Substitutions in a minibinder against a cytochrome P450

The target is a cytochrome P450 from Mycobacteriaceae.

Target sequence: MRQFANGELKGSDSVLGRLLAHADDGSLTDDQLFLIAMLLLIAGNETTTNLLGGMSDTLARNRDQFEMICAKPDLIPMAVEEQPRILTPIQNLYRYTRADYRVGEVTIPAGSRVMLNFAAANRDPLVFENPDEYHADRNPRNHIAFGYGAHMCVGAPLARMEAQAVLRELVTQASGIAPAGETAWSTNTSLRGPTHLLIVLTRA

Starting binder: GPKVYIDKDGNPVIADLGDGRWIVIIFMNSDLEEQLEVLEKALDSDELPDEEKEAIKEMAEQLKELIKKLQ

Backbone model:
């Protein structure tokens, strides 16, 4: 949030630019501005919006992990990296085999159409201990949510930077987070993100 | 009662419960009838404390007034 408050977005028609205009005229307190900016996600299916919405829901449902980050803000980069591992925004891609491939005990014949299931790979128990659990300190170096070929990495540095900034402000302004309703999720099987989010925050 | 804050377009976004808690709502679309439906479903939940339901009820009432004004 403070990165975006440095005037780079003033006069913008973006949601963040409109929030900064309200802060300048004194109609919102700094903590109200942060809450609105953090949780008023940019409309649409952009990777950044899906990451932020998913992370807010994940932390609301894992309060012990949120509290851990509050106690140790140095965890923020790892916590942000854990989110796309457990809830992968782009879930799968397809490839064709040019030769027989052996995968464990199975041989995939040449000419097969294969789904590369990133969401499943990011939950592989052979790679990640307790893969269905969110752990803010996991430091999941081997996940593939952002780093598969040239198709996925273009927006990742910006998405990480924005998510880290939002999480830093969230743990500064709030000591608790919990769901206040069910989160609805996009019906797109290849791209996962919420359509709405309802949470309760407790002030620090 | 809870203080409900609305954005410049009239949508309820925050309810301040007055005891250090806020209810925060984010919608990724601007369909007001869908937004009202989400709030009403939350009111049917058995998992929310009465104080949080009262705040959500107030947000829903403000959204109903907005919908009425736009008709």
């Amino acid at each position: 949030m403070r990165q975006f408050a440095n005037g780079e977005l003033k006069g913008s028609d973006s949601v963040l630019g409109r929030l900064l205009a309200h802060a300048d005229d004194g109609s919102l307190t700094d903590d109200q501005l942060f809450l609105i900016a953090m949780l008023l996600l940019i409309a649409g299916n952009e990777t950044t919006t899906n990451l932020l919405g998913g992370m807010s829901d994940t932390l609301a449902r894992n309060r012990d992990q949120f509290e851990m980050i509050c106690a140790k803000p140095d965890l923020i980069p790892m916590a942000v990296e854990e989110q796309p591992r457990i809830l992968t925004p782009i879930q799968n891609l397809y490839r064709y085999t040019r030769a027989d491939y052996r995968v464990g005990e199975v041989t995939i014949p040449a000419g097969s159409r294969v789904m590369l299931n990133f969401a499943a790979a990011n939950r592989d128990p052979l790679v990640f201990e307790n893969p269905d659990e969110y752990h803010a300190d996991r430091n999941p170096r081997n996940h593939i949510a952002f780093g598969y070929g040239a198709h996925m990495c273009v927006g990742a540095p910006l998405a990480r930077m924005e998510a880290q900034a939002v999480l830093r402000e969230l743990v500064t302004q709030a000591s608790g987070i919990a769901p206040a309703g069910e989160t609805a999720w996009s019906t797109n099987t290849s791209l996962r993100g919420p359509t709405h989010l309802l949470i309760v925050l407790t002030r620090a | 009662g809870p203080k409900v804050y609305i954005d410049k377009d009239g949508n309820p976004v925050i309810a301040d419960l007055g005891d250090g808690r806020w209810i925060v709502i984010i919608f990724m679309n601007s369909d007001l009838e869908e937004q009202l439906e989400v709030l009403e479903k939350a009111l049917d939940s058995d998992e929310l404390p009465d104080e949080e339901k009262e705040a959500i009820k107030e947000m829903a009432e403000q959204l109903k007034e907005l919908i009425k004004k736009l008709q």

Binding was never measured; every structure and outcome here is a computed prediction.

1. Q: With the starting binder as the template, what is the effect of isoleucine in place of Val13 (strand 2) and tyrosine in place of Arg21 (strand 3)? A: Predicted binding is much weaker. In the template, Val13 grazes target Leu40 and Arg21 lies against target Val200. The mutant cannot be placed reliably on the target, so its contacts are unknown and neither substitution can be blamed alone. Both are dropped.

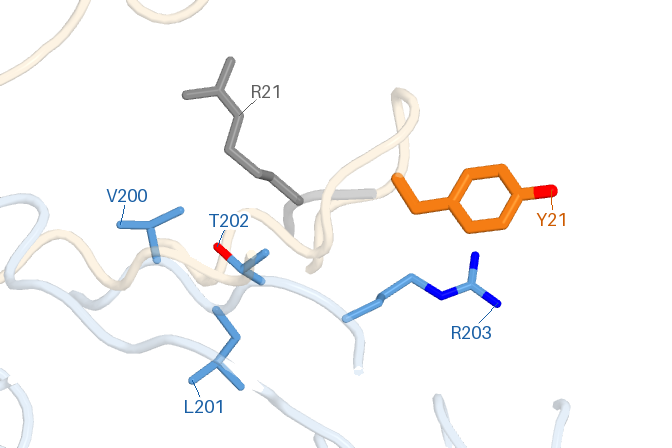
Tyrosine (orange) in place of Arg21 (gray), overlaid on the template's pose, with target Val200, Leu201, Thr202 and Arg203 in blue. Each close-up shows one of several predicted models, with close polar atoms joined by dashes; some don't hold up in repeat predictions, and the text doesn't count them.

2. Q: What does phenylalanine in place of Arg21 do on its own? A: Computed binding goes down, and the template is unchanged. No dependable pose emerges. Although a hydrophobic ring might seem suited to target Val200, the site may favor arginine's long, flexible side chain, its positive charge, or both.

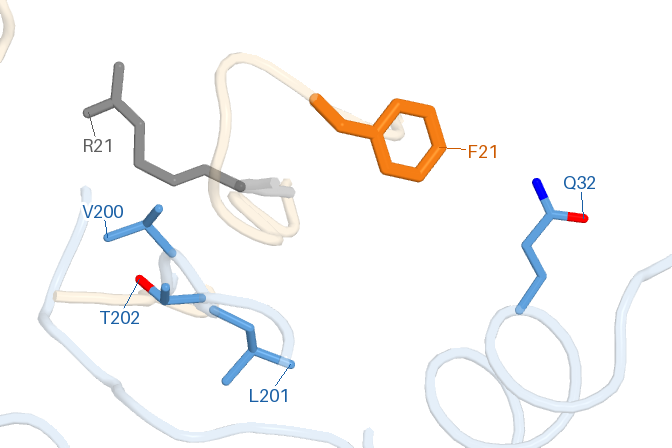
Phenylalanine in place of Arg21, overlaid on the template's pose, with target Gln32, Val200, Leu201 and Thr202.

3. Q: What about asparagine in place of Arg21, with phenylalanine in place of Met28 in the loop after strand 3? A: The mutant underperforms in silico and is set aside. Met28 rests against target Thr49, Pro194 and Thr195 and shares a backbone hydrogen bond with the last. A rigid ring may fit there less easily, and asparagine lacks arginine's reach and charge, but the mutant's placement is too uncertain to confirm either idea.

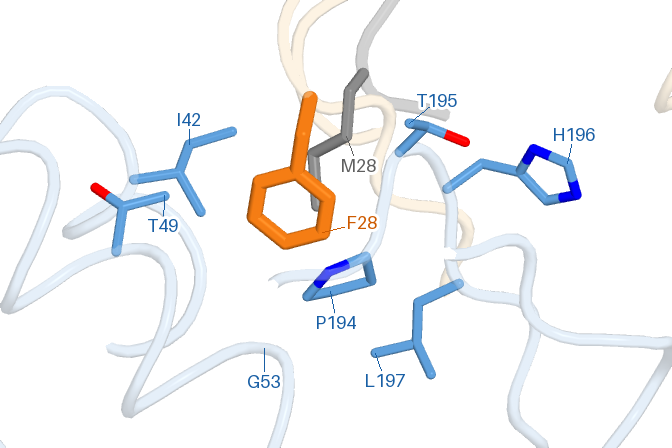
Phenylalanine in place of Met28, with target residues including Thr49, Pro194 and Thr195.

4. Q: How does the binder respond to serine in place of Ala42 (helix 1) and glutamate in place of Ile56 (helix 2)? A: The pair is predicted to destabilize the complex severely and is discarded. Both original residues lightly touch target Ala180 and Leu198, while the mutant has no well-defined pose. Polar groups may be costly beside this nonpolar patch, or they may disturb the binder's own core.

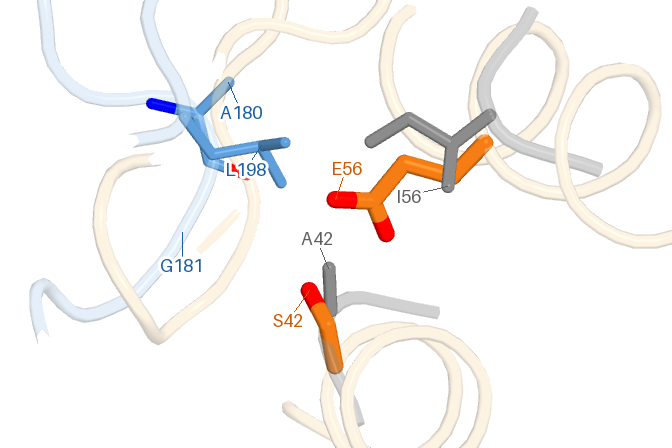
Serine in place of Ala42 and glutamate in place of Ile56, overlaid on the template's pose, with target Ala180, Gly181 and Leu198.

5. Q: What happens when phenylalanine in place of Arg21 is joined by alanine in place of Val24, also on strand 3? A: Predicted binding is weaker, so the template stands. The backbone of Val24 hydrogen-bonds to that of target Ile199. Alanine could keep this bond, though it favors strands less than valine does, but no trustworthy pose shows whether it does so. The phenylalanine was already unfavorable alone, leaving alanine's role unclear.

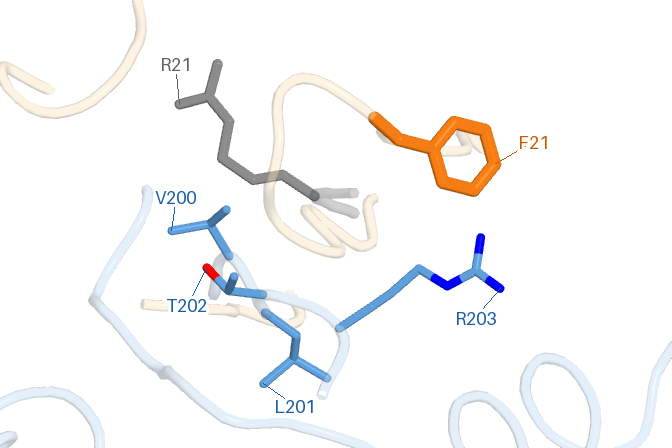
Phenylalanine in place of Arg21, overlaid on the template's pose, with target Val200, Leu201, Thr202 and Arg203.

6. Q: How does threonine in place of Arg21 fare? A: Computed binding goes down sharply, and arginine stays. Threonine usually suits strands, yet this mutant finds no convincing position on the target. With both a ring and a short polar group faring poorly beside target Val200, arginine's reach or charge probably matters more than strand preference.

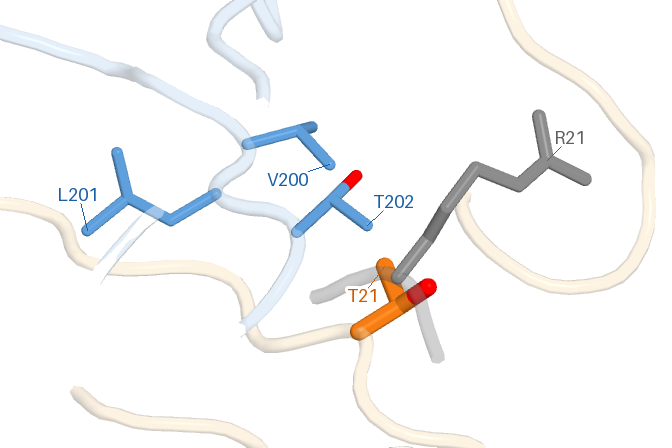
Threonine in place of Arg21, with target Val200, Leu201 and Thr202.

7. Q: What follows from glutamate in place of Tyr5 (strand 1) and phenylalanine in place of Lys8 (a loop)? A: Predicted binding is about the same, and neither substitution is kept. The original residues have no consistent contact with the target, whereas Glu5 meets target Leu28 and Phe8 brushes target Arg18. These added contacts bring no evident net benefit.

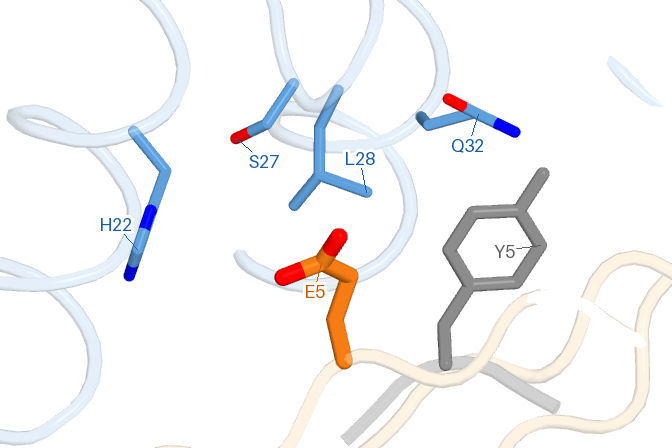
Glutamate in place of Tyr5, with target His22, Ser27, Leu28 and Gln32.

8. Q: What is the effect of glutamate in place of Ser30, in the loop after strand 3? A: The mutant outperforms the template in silico and replaces it. Neither serine nor glutamate touches the target consistently, so the contacts do not explain the gain.

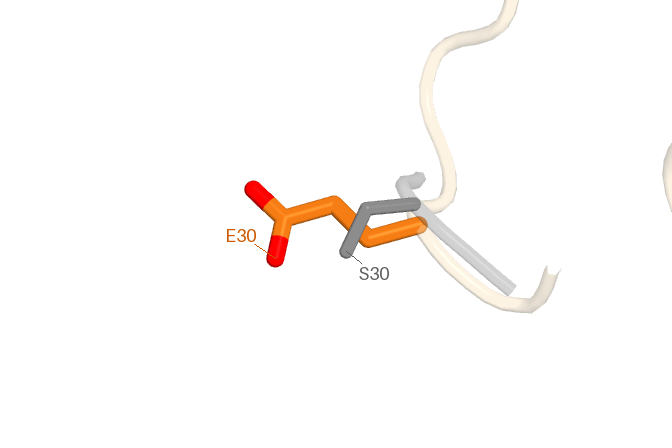
Glutamate in place of Ser30, with the earlier binder overlaid on the new pose and no target residue near enough to draw.

9. Q: What comes of leucine in place of Ile25 (strand 3) and lysine in place of Glu52 (helix 2)? A: Predicted binding is far weaker, and the template is retained. Ile25 sits against target Leu198 and Glu52 just reaches target Val200; the mutant's pose is unresolved. Losing a beta-branched residue could loosen the strand, and reversing a charge could upset nearby electrostatics, but the two effects cannot be separated.

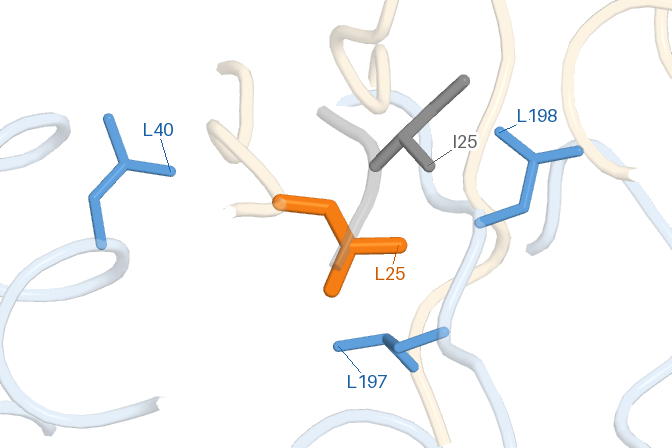
Leucine in place of Ile25, overlaid on the template's pose, with target Leu40, Leu197 and Leu198.

10. Q: What do tyrosine in place of Trp22 and leucine in place of Ile26 do on strand 3? A: The modelled interface improves, and this mutant becomes the template. Trp22 lies against target Leu28, Gln32, Leu35 and Arg203; in the shifted pose, the smaller Tyr22 keeps only Arg203 of these. Leu26 retains isoleucine's contact with target Leu197 and adds target Ile42. The backbone hydrogen bonds to target Leu201 and Leu197 persist. A smaller ring and a differently branched side chain may seat the strand better, though neither is tested alone.

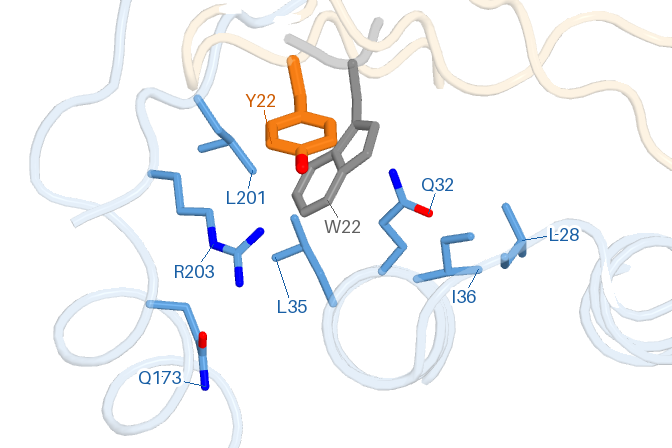
Tyrosine in place of Trp22, with target residues including Leu28, Gln32, Leu35, Leu201 and Arg203.

11. Q: How does tryptophan in place of Val24, midway along strand 3, compare? A: It is predicted to destabilize the complex greatly, so valine remains. Val24 nestles against target Ile199 and Leu201 while pairing its backbone with Ile199. The mutant cannot be positioned with confidence, plausibly because the bulky indole keeps the two strands apart.

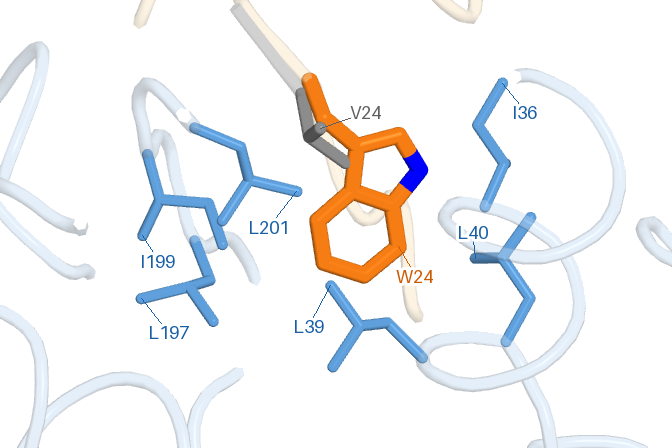
Tryptophan in place of Val24, with target residues including Leu39, Leu197, Ile199 and Leu201.

12. Q: What results from glutamate in place of Ile6 (strand 1) and aspartate in place of Tyr22? A: The modelled interface deteriorates badly, and both substitutions are rejected. Asp22 keeps the backbone bond to target Leu201 and gains a hydrogen bond to target Gln32 and a salt bridge to target Arg203. However, the pose moves, Leu26 leaves target Ile42, and Glu52 leaves target Val200. The polar bonds may not repay the loss of ring packing. Position 6 has no steady target contact in either form, but a charge there could disturb the binder's fold.

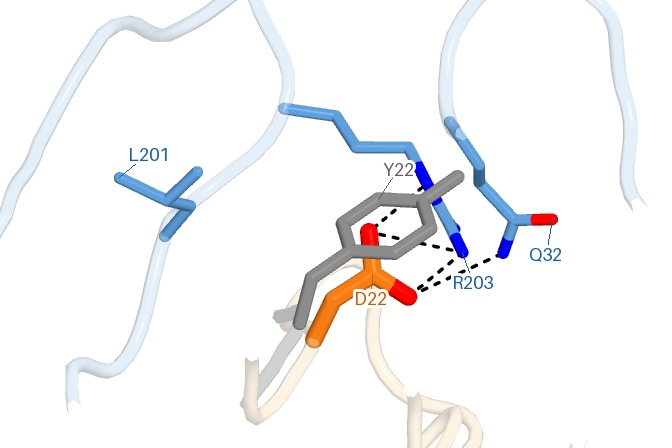
Aspartate in place of Tyr22, with target Gln32, Leu201 and Arg203.

13. Q: What about phenylalanine in place of Ile25, with glycine in place of Asn29 in the following loop? A: Computed binding goes up, and both substitutions enter the template. Ile25 by now only skims target Leu197 and Leu198, whereas Phe25 packs against Leu198. Gly29 gives up asparagine's faint contact with target Thr195. Nearby, Leu26 gains target Pro194, while Phe27 loses target His196 and Met28 loses target Thr49. The ring may cover the leucine better and glycine may relax the loop, but the credit belongs to the pair.

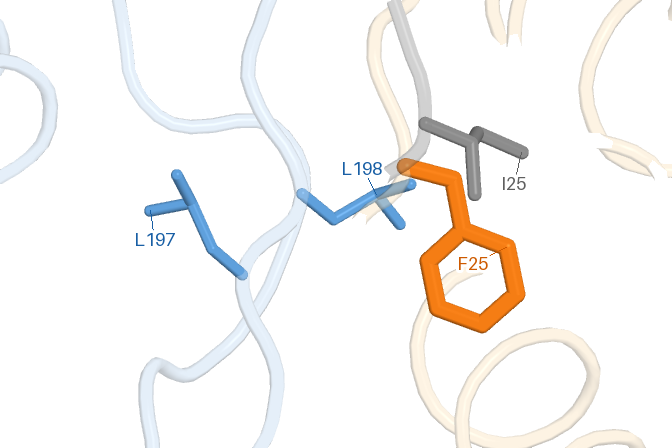
Phenylalanine in place of Ile25, with target Leu197 and Leu198.

14. Q: How do valine in place of Lys3 (strand 1) and methionine in place of Leu48 (the loop between the helices) fare? A: Computed binding holds roughly level, and the template stays. Position 3 makes no lasting target contact either way. Methionine rests on target Ala180 as leucine does, suggesting that either nonpolar side chain serves.

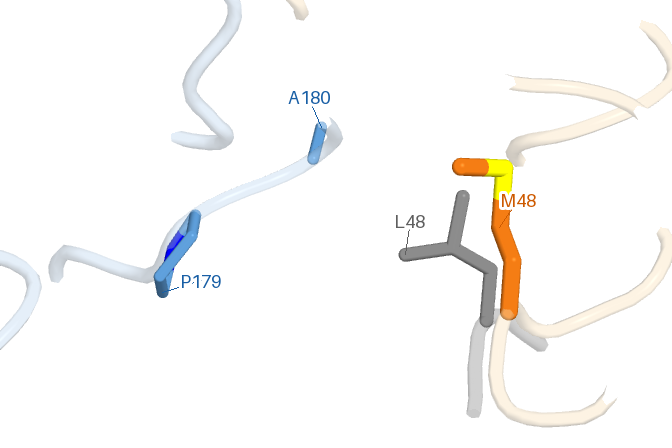
Methionine in place of Leu48, with target Pro179 and Ala180.

15. Q: What is the effect of serine in place of Arg21 and valine in place of Ile56? A: The mutant underperforms in silico and is not carried forward. Ser21 trades arginine's packing on target Val200 for glancing contacts with target Val200, Leu201 and Thr202, and Val56 loses the light touch on target Ala180 and Leu198. As the binder shifts, Phe25 gains target His196, but Tyr5, Val13 and Ile14 part from target Leu35, Ile42 and Met38, respectively. This fits a preference for arginine at position 21, although valine may contribute.

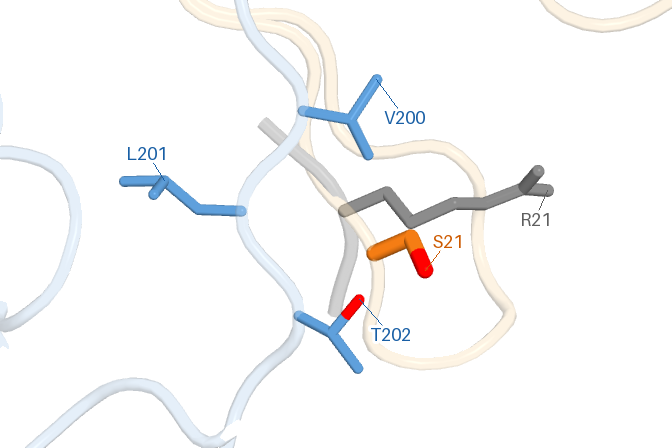
Serine in place of Arg21, with target Val200, Leu201 and Thr202.

16. Q: What does alanine in place of Val38 do in helix 1? A: Predicted binding is essentially unchanged, and the template keeps valine. Alanine still meets target His196, which Phe27 now also contacts, while Ile56 settles against target Leu198. These contacts may compensate for the smaller side chain.

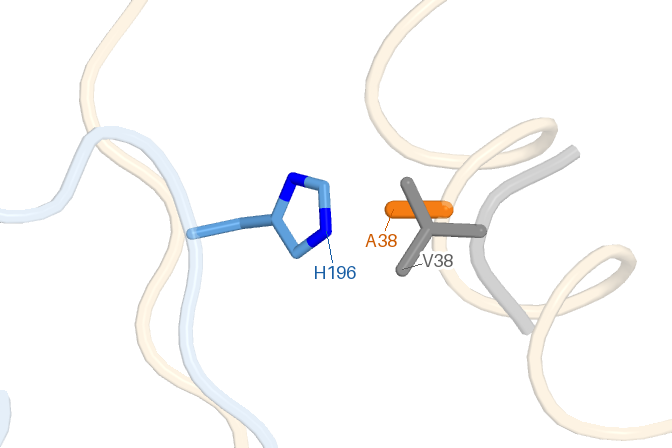
Alanine in place of Val38, with target His196.

The best design overall is mutant 13, whose predicted binding is far stronger than the starting binder's and whose interface is modelled with confidence. It carries Tyr22, Phe25, Leu26, Gly29 and Glu30.

Final binder: GPKVYIDKDGNPVIADLGDGRYIVFLFMGEDLEEQLEVLEKALDSDELPDEEKEAIKEMAEQLKELIKKLQ

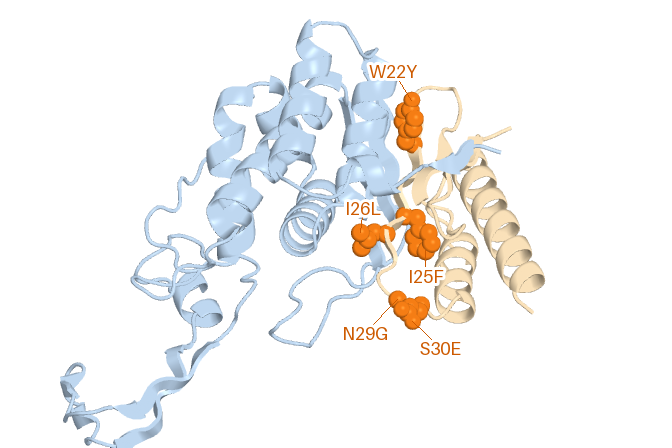
The final complex, with the target in pale blue, the binder in pale orange and the side chains that differ from the start as orange spheres.

The predictions favor a binder strand paired with the target's C-terminal strand. Binder Gly20, Tyr22, Val24, Leu26 and Met28 form backbone hydrogen bonds with target Arg203, Leu201, Ile199, Leu197 and Thr195, respectively. On one face of this strand, the favored side chains are an aromatic ring at 22 against target Phe34, Met38 and Arg203, a compact valine at 24 against target Met38 and Ile199, and leucine at 26 among target Ile42, Thr49, Pro194 and Leu197. Binder Tyr5, Val13 and Ile14 extend this nonpolar surface along the target helix bearing Leu35, Met38, Leu39 and Ile42.

On the other face, the predictions favor arginine at 21 against target Val200, with hydrophobic Ile23 and Phe25 over target Leu198. Binder positions 38 and 48, on target His196 and Ala180, tolerate the modest nonpolar changes tried. The clearest things to avoid are replacing Arg21 and crowding position 24. Paired substitutions also argue, less directly, against polar residues at 42 and 56, leucine at 25 with lysine at 52, and acidic residues at 6 and 22, even when a salt bridge results.